# Reshaping a minibinder against HybG

A histidine sits on a strand of the bacterial hydrogenase maturation factor HybG, its polar ring set among largely hydrophobic neighbors. This site was the target of a helical minibinder of 94 residues.

Target sequence: MCLSIPSQVVQLHPEDNCVTVDTLGVQRRVSCMLLEEPLNIGDYVLLHIGFVMSKIDEEEAQASLESFRQMVALMPDQDILPC

Starting binder sequence: SRRAQYESLLAILKKAIRVVARILRDAGYTKASQQVLKLLEENINDPNFDMDKFRADIQNIIKEHGVTDPKELRDLEELLQAAKLTHNEMMALQ

Predicted complex (target, then binder):
Amino acid sequence: MCLSIPSQVVQLHPEDNCVTVDTLGVQRRVSCMLLEEPLNIGDYVLLHIGFVMSKIDEEEAQASLESFRQMVALMPDQDILPC
Amino acid sequence: SRRAQYESLLAILKKAIRVVARILRDAGYTKASQQVLKLLEENINDPNFDMDKFRADIQNIIKEHGVTDPKELRDLEELLQAAKLTHNEMMALQ
Repeated sequence: MCLSIPSQVVQLHPEDNCVTVDTLGVQRRVSCMLLEEPLNIGDYVLLHIGFVMSKIDEEEAQASLESFRQMVALMPDQDILPC
Repeated sequence: SRRAQYESLLAILKKAIRVVARILRDAGYTKASQQVLKLLEENINDPNFDMDKFRADIQNIIKEHGVTDPKELRDLEELLQAAKLTHNEMMALQ
């Protein structure tokens, strides 16, 4: 299983049912077509294949991001598998 | 577990197709919507399931019912692509 890295909503695009998310400093536009609840700027989400799959709370998101940073710090560069 | 991952991916694939059907129904293409749902039910548990043929069959239903709105077509194709990529991930677990 790939490690799910939380993303943060930074912009809403309601006309296209999309949001722009920030994942470790990289922004991308993703679809909300598979999500059945509203999103707000600042919400943390988990993604799959360019779609928002779920919201997670900020505490859970920060813990997951910290866990990911610790894992990367222990690996040689060629063994990094973020997903 | 790999079994739990497989079941999660299968649920995502099914949801993507159900959203295709919902878009068609909401746009007034009720028969196309029903055909998509029937196709899903008939194929998803088939041991010879062919995702490429399944996707093509749905695209033909969309075309035959005269769906022409560019935004609807874009959304429908994006969902079919999501289903295809999800299926690829399912196959990689086996």

All structures and binding outcomes here were computed rather than measured. Each candidate was made by substituting binder residues in the running best, initially the starting design, and was then compared with it.

## 1. Gln5Ile + Val19Met

On binder helix 1, Gln5 had no steady target contact, while Val19 grazed target Met33 and Leu34. With these substitutions applied, contact with the target was expected to weaken. Met19 packed against target Leu34 and Ile5 stayed unengaged, so the contacts did not explain the loss.

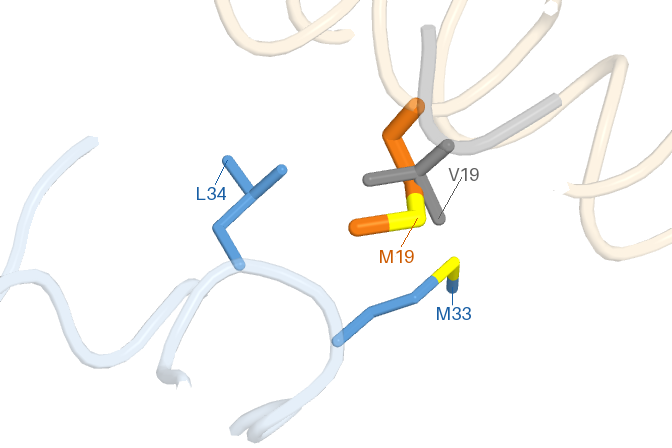
Val19Met beside target Met33 and Leu34, with the old side chain gray, the new one orange and target residues blue. The close-ups each come from a single predicted structure, whose polar contacts are dashed; some don't hold up in repeat predictions, and the text doesn't count them.

## 2. Lys15Ile + Val19Ala + Lys71Leu + Glu78Lys

Lys15 lay against target Leu34 and hydrogen-bonded to its backbone, with Val19 nearby. On helix 4, Lys71 brushed target Glu15 and Asp16, and Glu78 rested on target Met33 and Phe51. Predicted binding after these substitutions was far weaker. No reliable pose emerged. Isoleucine's side chain cannot donate a hydrogen bond, one possible cause among several.

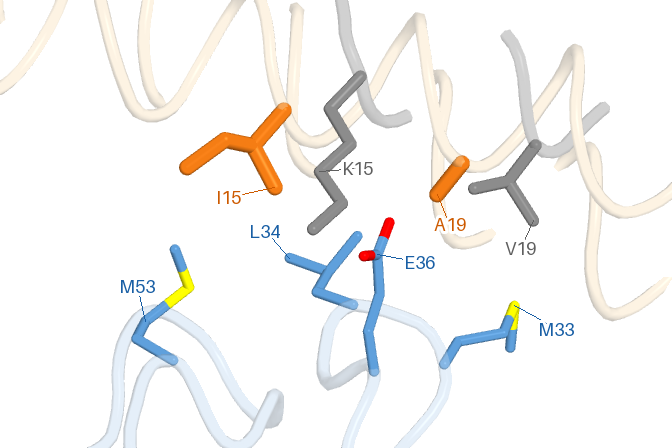
Lys15Ile and Val19Ala with target Met33, Leu34, Glu36 and Met53.

## 3. Gln5Ile + Lys15Ile + Leu79Phe + Leu85Tyr

Gln5 was unengaged, Lys15 held target Leu34, Leu79 packed against target Met33 and Phe51, and Leu85 grazed target Ile49. In this variant, the modelled interaction was greatly weakened. The binder could not be placed confidently. The larger aromatic rings may have crowded the interface, or losing lysine's hydrogen bond may have mattered.

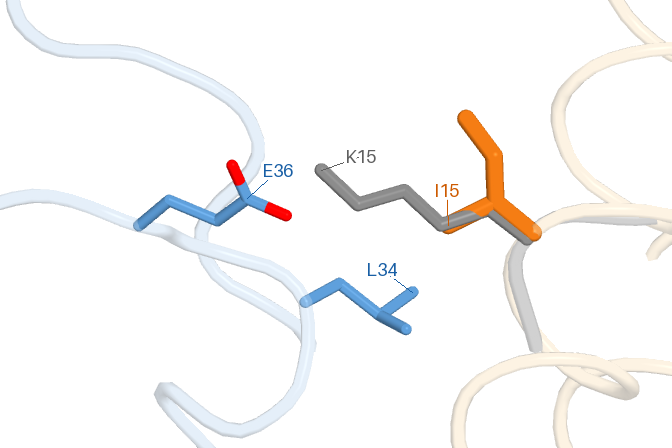
Lys15Ile near target Leu34 and Glu36, with the variant laid onto the earlier design's pose.

## 4. Gln5Glu + Glu89Arg

Gln5 had no steady partner, whereas Glu89 hydrogen-bonded to target His48. The binder carrying this pair was predicted to underperform the running best. Its pose was uncertain. Arginine reverses the charge and replaces a hydrogen-bond acceptor with a donor, which may have suited the histidine poorly.

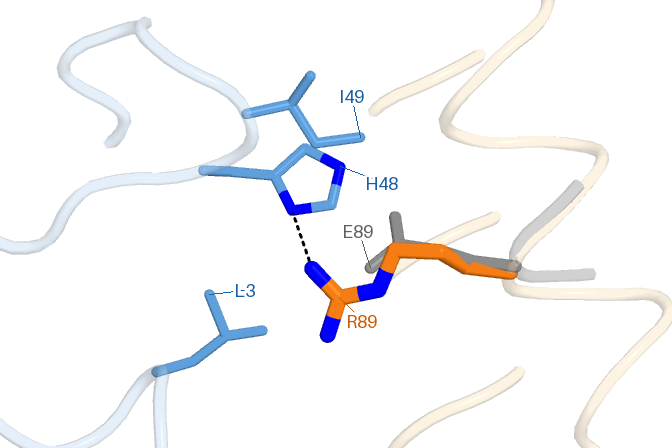
Glu89Arg with target Leu3, His48 and Ile49.

## 5. Arg22Pro + Leu85Arg

Arg22 formed a salt bridge with target Glu36, and Leu85 lightly touched target Ile49. With both replaced, contact was expected to weaken sharply. No dependable pose was found. Proline cannot form a salt bridge and tends to disrupt helices, while Arg85 would bring charge toward a hydrophobic residue; either could have been costly.

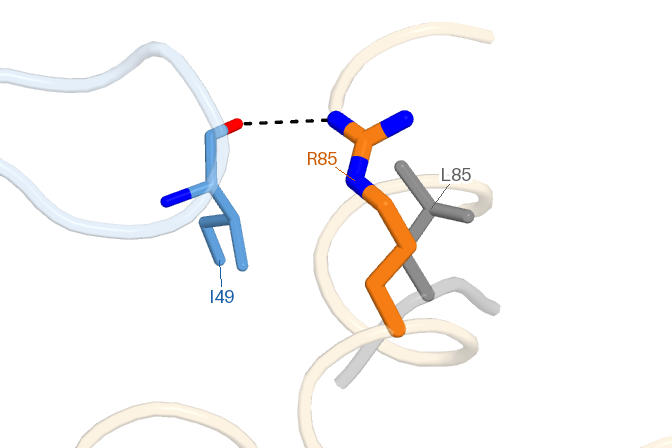
Leu85Arg beside target Ile49.

## 6. Gln5Asp + Asp75Pro

Of these residues, only Asp75 had a steady contact, against target Met33. Computed binding after the substitutions was much weaker. The binder's placement was unresolved, leaving no contacts to interpret. Proline, which lacks a backbone amide hydrogen, may have strained helix 4, but its effect was not isolated.

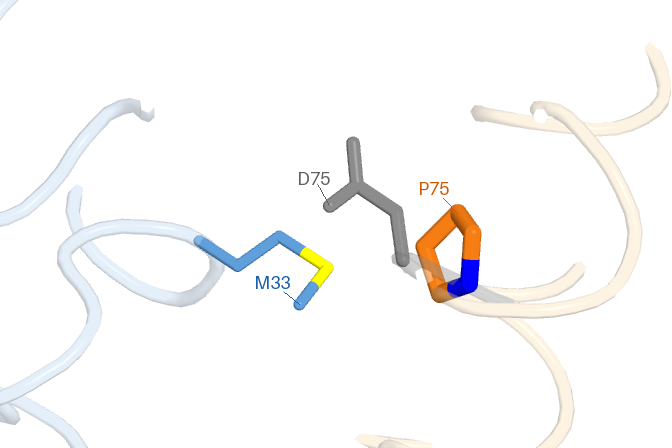
Asp75Pro beside target Met33.

## 7. Ser8Glu + Lys15His + Ala16Thr + Glu89Asp

Ser8 was unengaged, Lys15 bonded to the backbone of target Leu34, Ala16 grazed that leucine, and Glu89 bonded to target His48. In this variant, the predicted interaction was strengthened, and all four substitutions were carried forward.

His15 kept the backbone bond, while Thr16, Val19 and Leu79 now packed around target Leu34. Glu8 had no steady contact. Asp89 only skimmed target His48 and Ile49, but binder Thr86 gained a hydrogen bond to that histidine. Fuller enclosure of the leucine plausibly helped, although no single substitution could be credited.

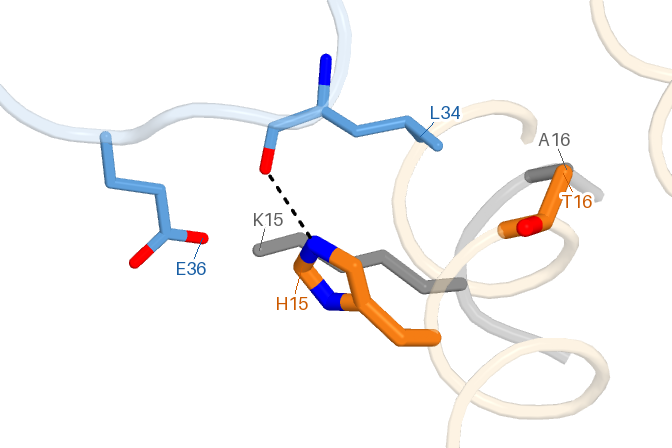
Lys15His and Ala16Thr with target Leu34 and Glu36.

## 8. Ile23Lys

Ile23, on helix 1, just reached target Met33. The binder carrying lysine there fell short of the running best in predicted binding. Lys23 did pack against the methionine, but placing a charge beside a nonpolar side chain may have cost more than the contact returned.

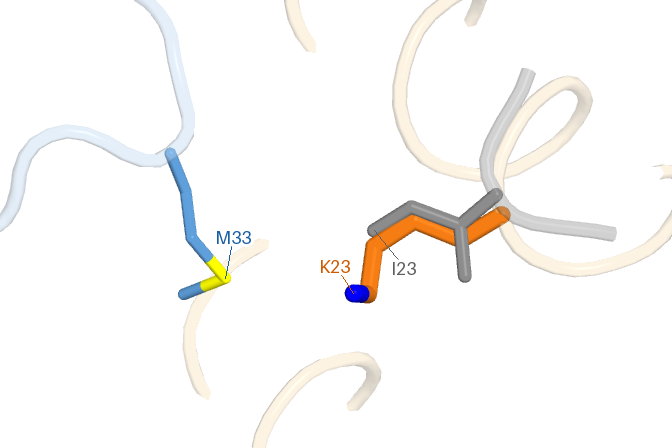
Ile23Lys beside target Met33.

## 9. His15Lys + Arg55Trp

His15 packed against target Leu34 and bonded to its backbone; Arg55, on helix 3, had no steady target contact. With this pair applied, binding was expected to weaken greatly. Lys15 kept both interactions and Trp55 made none, so the contacts offered no explanation. Histidine may have fitted better, or tryptophan may have disturbed the binder's fold.

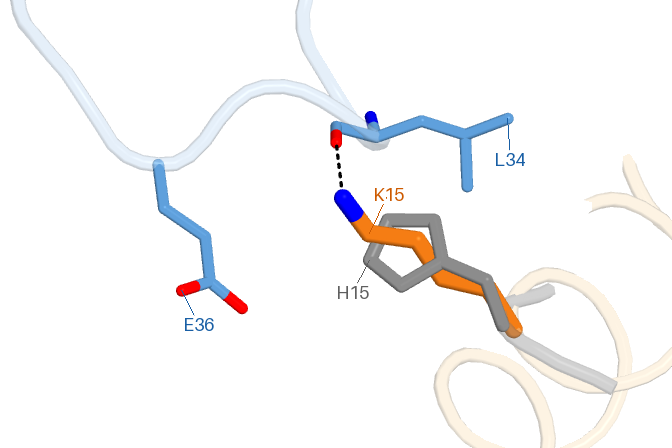
His15Lys with target Leu34 and Glu36.

## 10. Gln5Leu + Ala82His

Gln5 now brushed target Met1, and Ala82, on helix 4, rested on target Phe51. Predicted binding after these substitutions was stronger, and both entered the running best.

Leu5 made no steady contact. His82, however, packed against target Leu34, His48, Ile49 and Phe51, and hydrogen-bonded to the backbone of target His48. Its ring probably filled space that alanine's methyl group had left open while also satisfying a polar group, though a contribution from Leu5 could not be excluded.

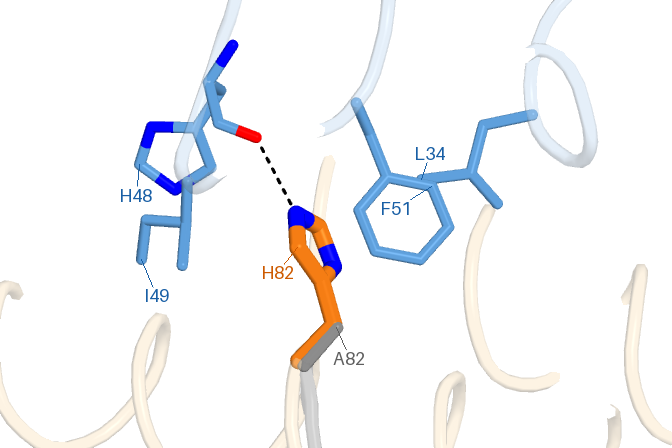
Ala82His among target Leu34, His48, Ile49 and Phe51.

## 11. Asn43Gln

Asn43 lay on helix 2, away from the target. In the Asn43Gln variant, the modelled interaction was roughly preserved, and the substitution was not kept. Gln43 also made no contact, so lengthening this amide side chain presumably mattered little.

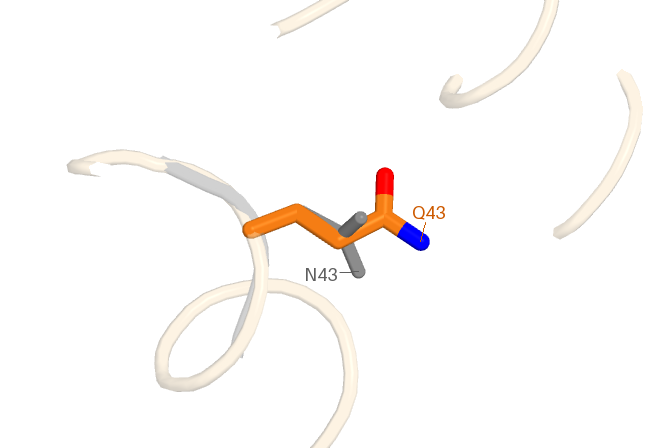
Asn43Gln, with no target residue close enough to be drawn.

## 12. Asp89Glu

Asp89 made only glancing contact with target His48 and Ile49. The binder carrying Asp89Glu was predicted to outperform the running best, and replaced it.

Glu89 both packed against target His48 and hydrogen-bonded to it, probably because its extra methylene supplied the reach. Around that histidine, binder His82 exchanged packing for another hydrogen bond, while Thr86 traded its bond for packing. Restoring the starting residue showed that a favorable group of substitutions can include one worth undoing.

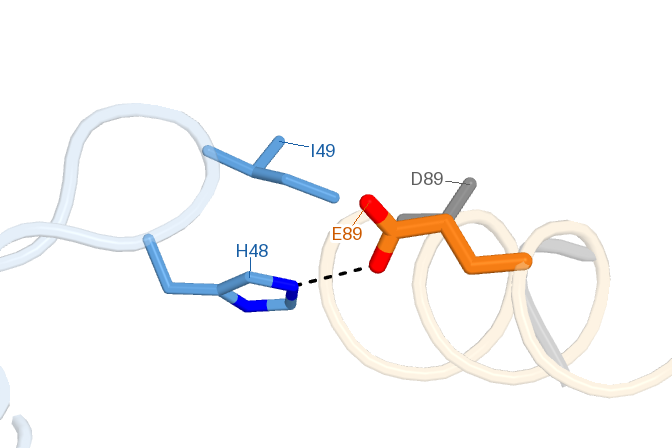
Asp89Glu with target His48 and Ile49.

## 13. Leu9Phe + His15Asn + Asp75Asn + Glu89Gln

Leu9 grazed target His48, to which Glu89 bonded; His15 held target Leu34, and Asp75 met target Met33. With these substitutions applied, contact was expected to weaken markedly.

Asn15 lost hold of the leucine, while Asn75 stayed against the methionine. Phe9 packed against target His48, Gln89 still bonded to it, and binder Lys71 gained a bond to the backbone of target Glu15. Losing the His15 contacts or the Glu89 charge may have outweighed the additions.

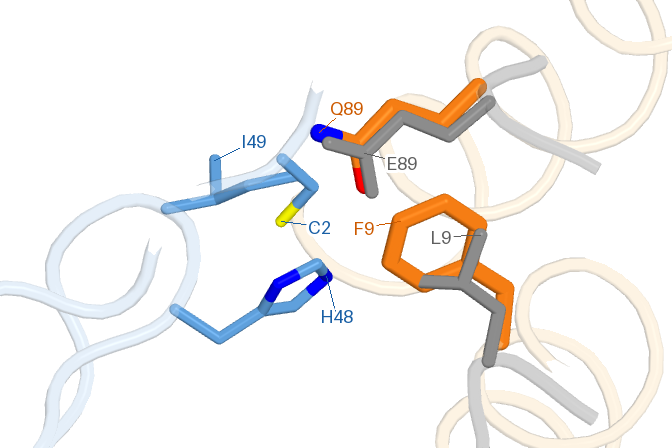
Glu89Gln and Leu9Phe with target Cys2, His48 and Ile49.

## 14. Glu8Asp + Asp75Pro

Glu8 by now lay against target Met1, and Asp75 against target Met33. Computed binding after this pair was weaker. Pro75 kept its methionine contact, but the shorter Asp8 lost its own. Reduced reach, helix strain or both may have been responsible.

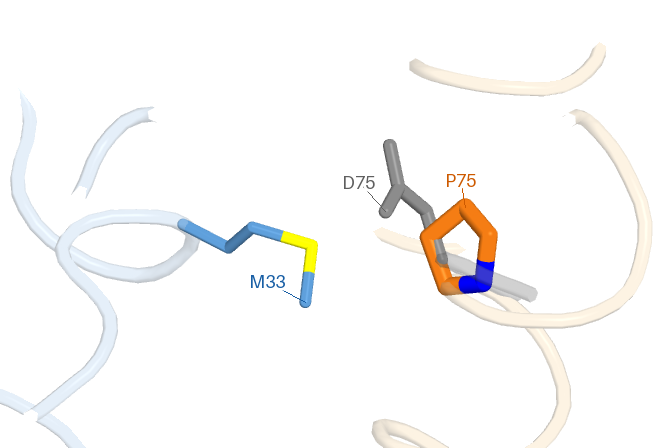
Asp75Pro next to target Met33.

## 15. His82Phe

His82 packed against target Leu34, Ile49 and Phe51 and hydrogen-bonded to target His48. In the His82Phe variant, the predicted interaction was weakened. Phe82 touched all those residues but formed no hydrogen bonds, and binder Thr86 and Glu89 stopped packing against the histidine. This suggested that the ring's nitrogens mattered as well as its bulk.

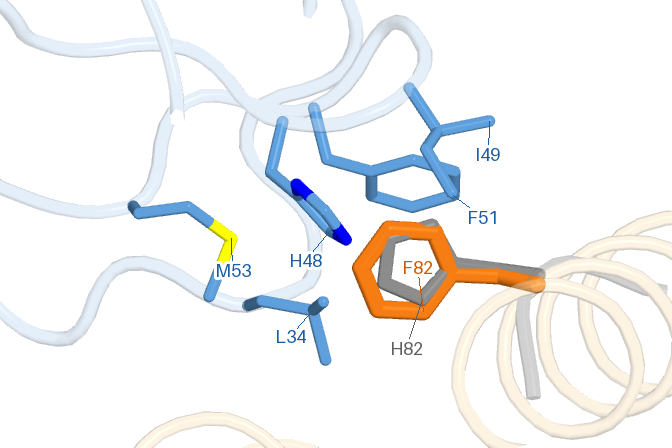
His82Phe among target Leu34, His48, Ile49, Phe51 and Met53.

## 16. Leu9Tyr + Glu78Ala + Leu79Trp + Leu85Ala

Leu9 brushed target His48, and Leu85 rested on target Ile49. Glu78 and Leu79 covered target Met33 and Phe51, with Leu79 also reaching target Leu34. The binder carrying these substitutions fell far below the running best in predicted binding. No trustworthy pose emerged. The alanines may have removed useful packing, and the large rings may have caused crowding.

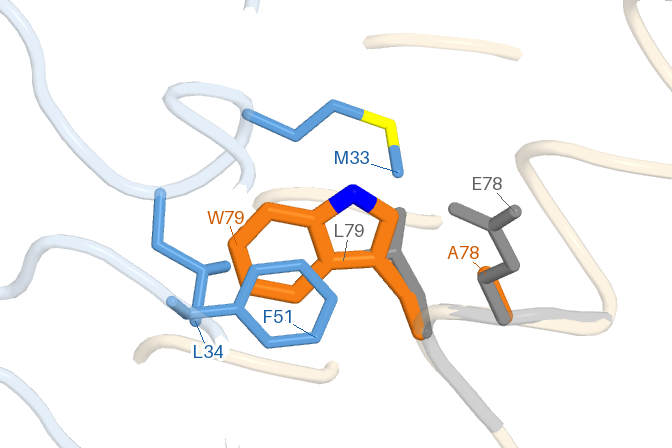
Leu79Trp and Glu78Ala near target Met33, Leu34 and Phe51, with the variant laid onto the earlier design's pose.

## 17. Glu89Ser

Glu89 lay against target His48 and hydrogen-bonded to it. With serine substituted, contact was expected to weaken substantially. Ser89 made no steady contact, and binder His82 and Thr86 returned to the arrangement seen with Asp89. Like aspartate, serine was probably too short to engage the histidine, and it also lacked the charge.

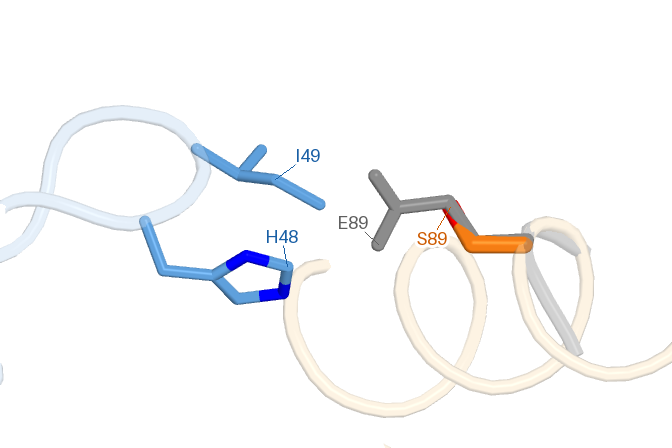
Glu89Ser with target His48 and Ile49.

## What HybG wants from a binder

Candidate 12 was the overall best, with a confidently modelled interface and far better predicted binding than the start. It carried Gln5Leu + Ser8Glu + Lys15His + Ala16Thr + Ala82His.

Final binder sequence: SRRALYEELLAILKHTIRVVARILRDAGYTKASQQVLKLLEENINDPNFDMDKFRADIQNIIKEHGVTDPKELRDLEELLQHAKLTHNEMMALQ

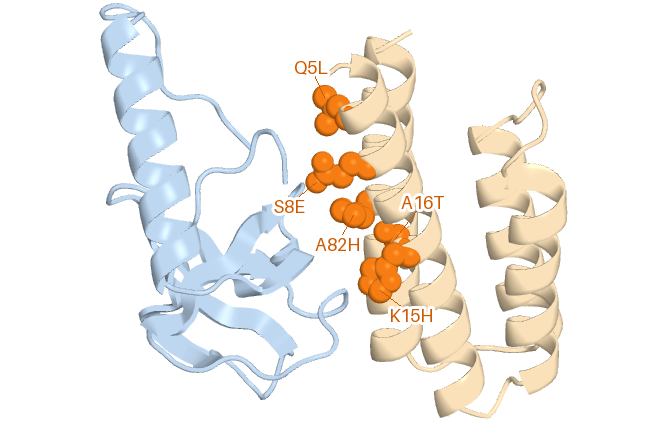
The final complex, with the target pale blue, the binder pale orange and side chains that differ from the start as orange spheres.

The predictions favored an interface carried by helices 1 and 4. The clearest preferences, each tested by single substitution, surrounded target His48: a hydrogen-bonding histidine ring at binder position 82 and a long, acidic glutamate at 89.

Less directly, they favored enclosing target Leu34 with a hydrogen-bond donor, His15, and the modestly sized Thr16, Val19 and Leu79. Supporting contacts came from Ile12 on target His48 and Met53, Glu78 on target Met33 and Phe51, Leu85 on target Ile49, and the salt bridge from Arg22 to target Glu36.

The predictions disfavored short side chains at binder position 89, phenylalanine at 82 and lysine at 23. Helix prolines, aromatics at 9 or 79, and isoleucine or asparagine at 15 also looked best avoided, although these were only tested alongside other substitutions.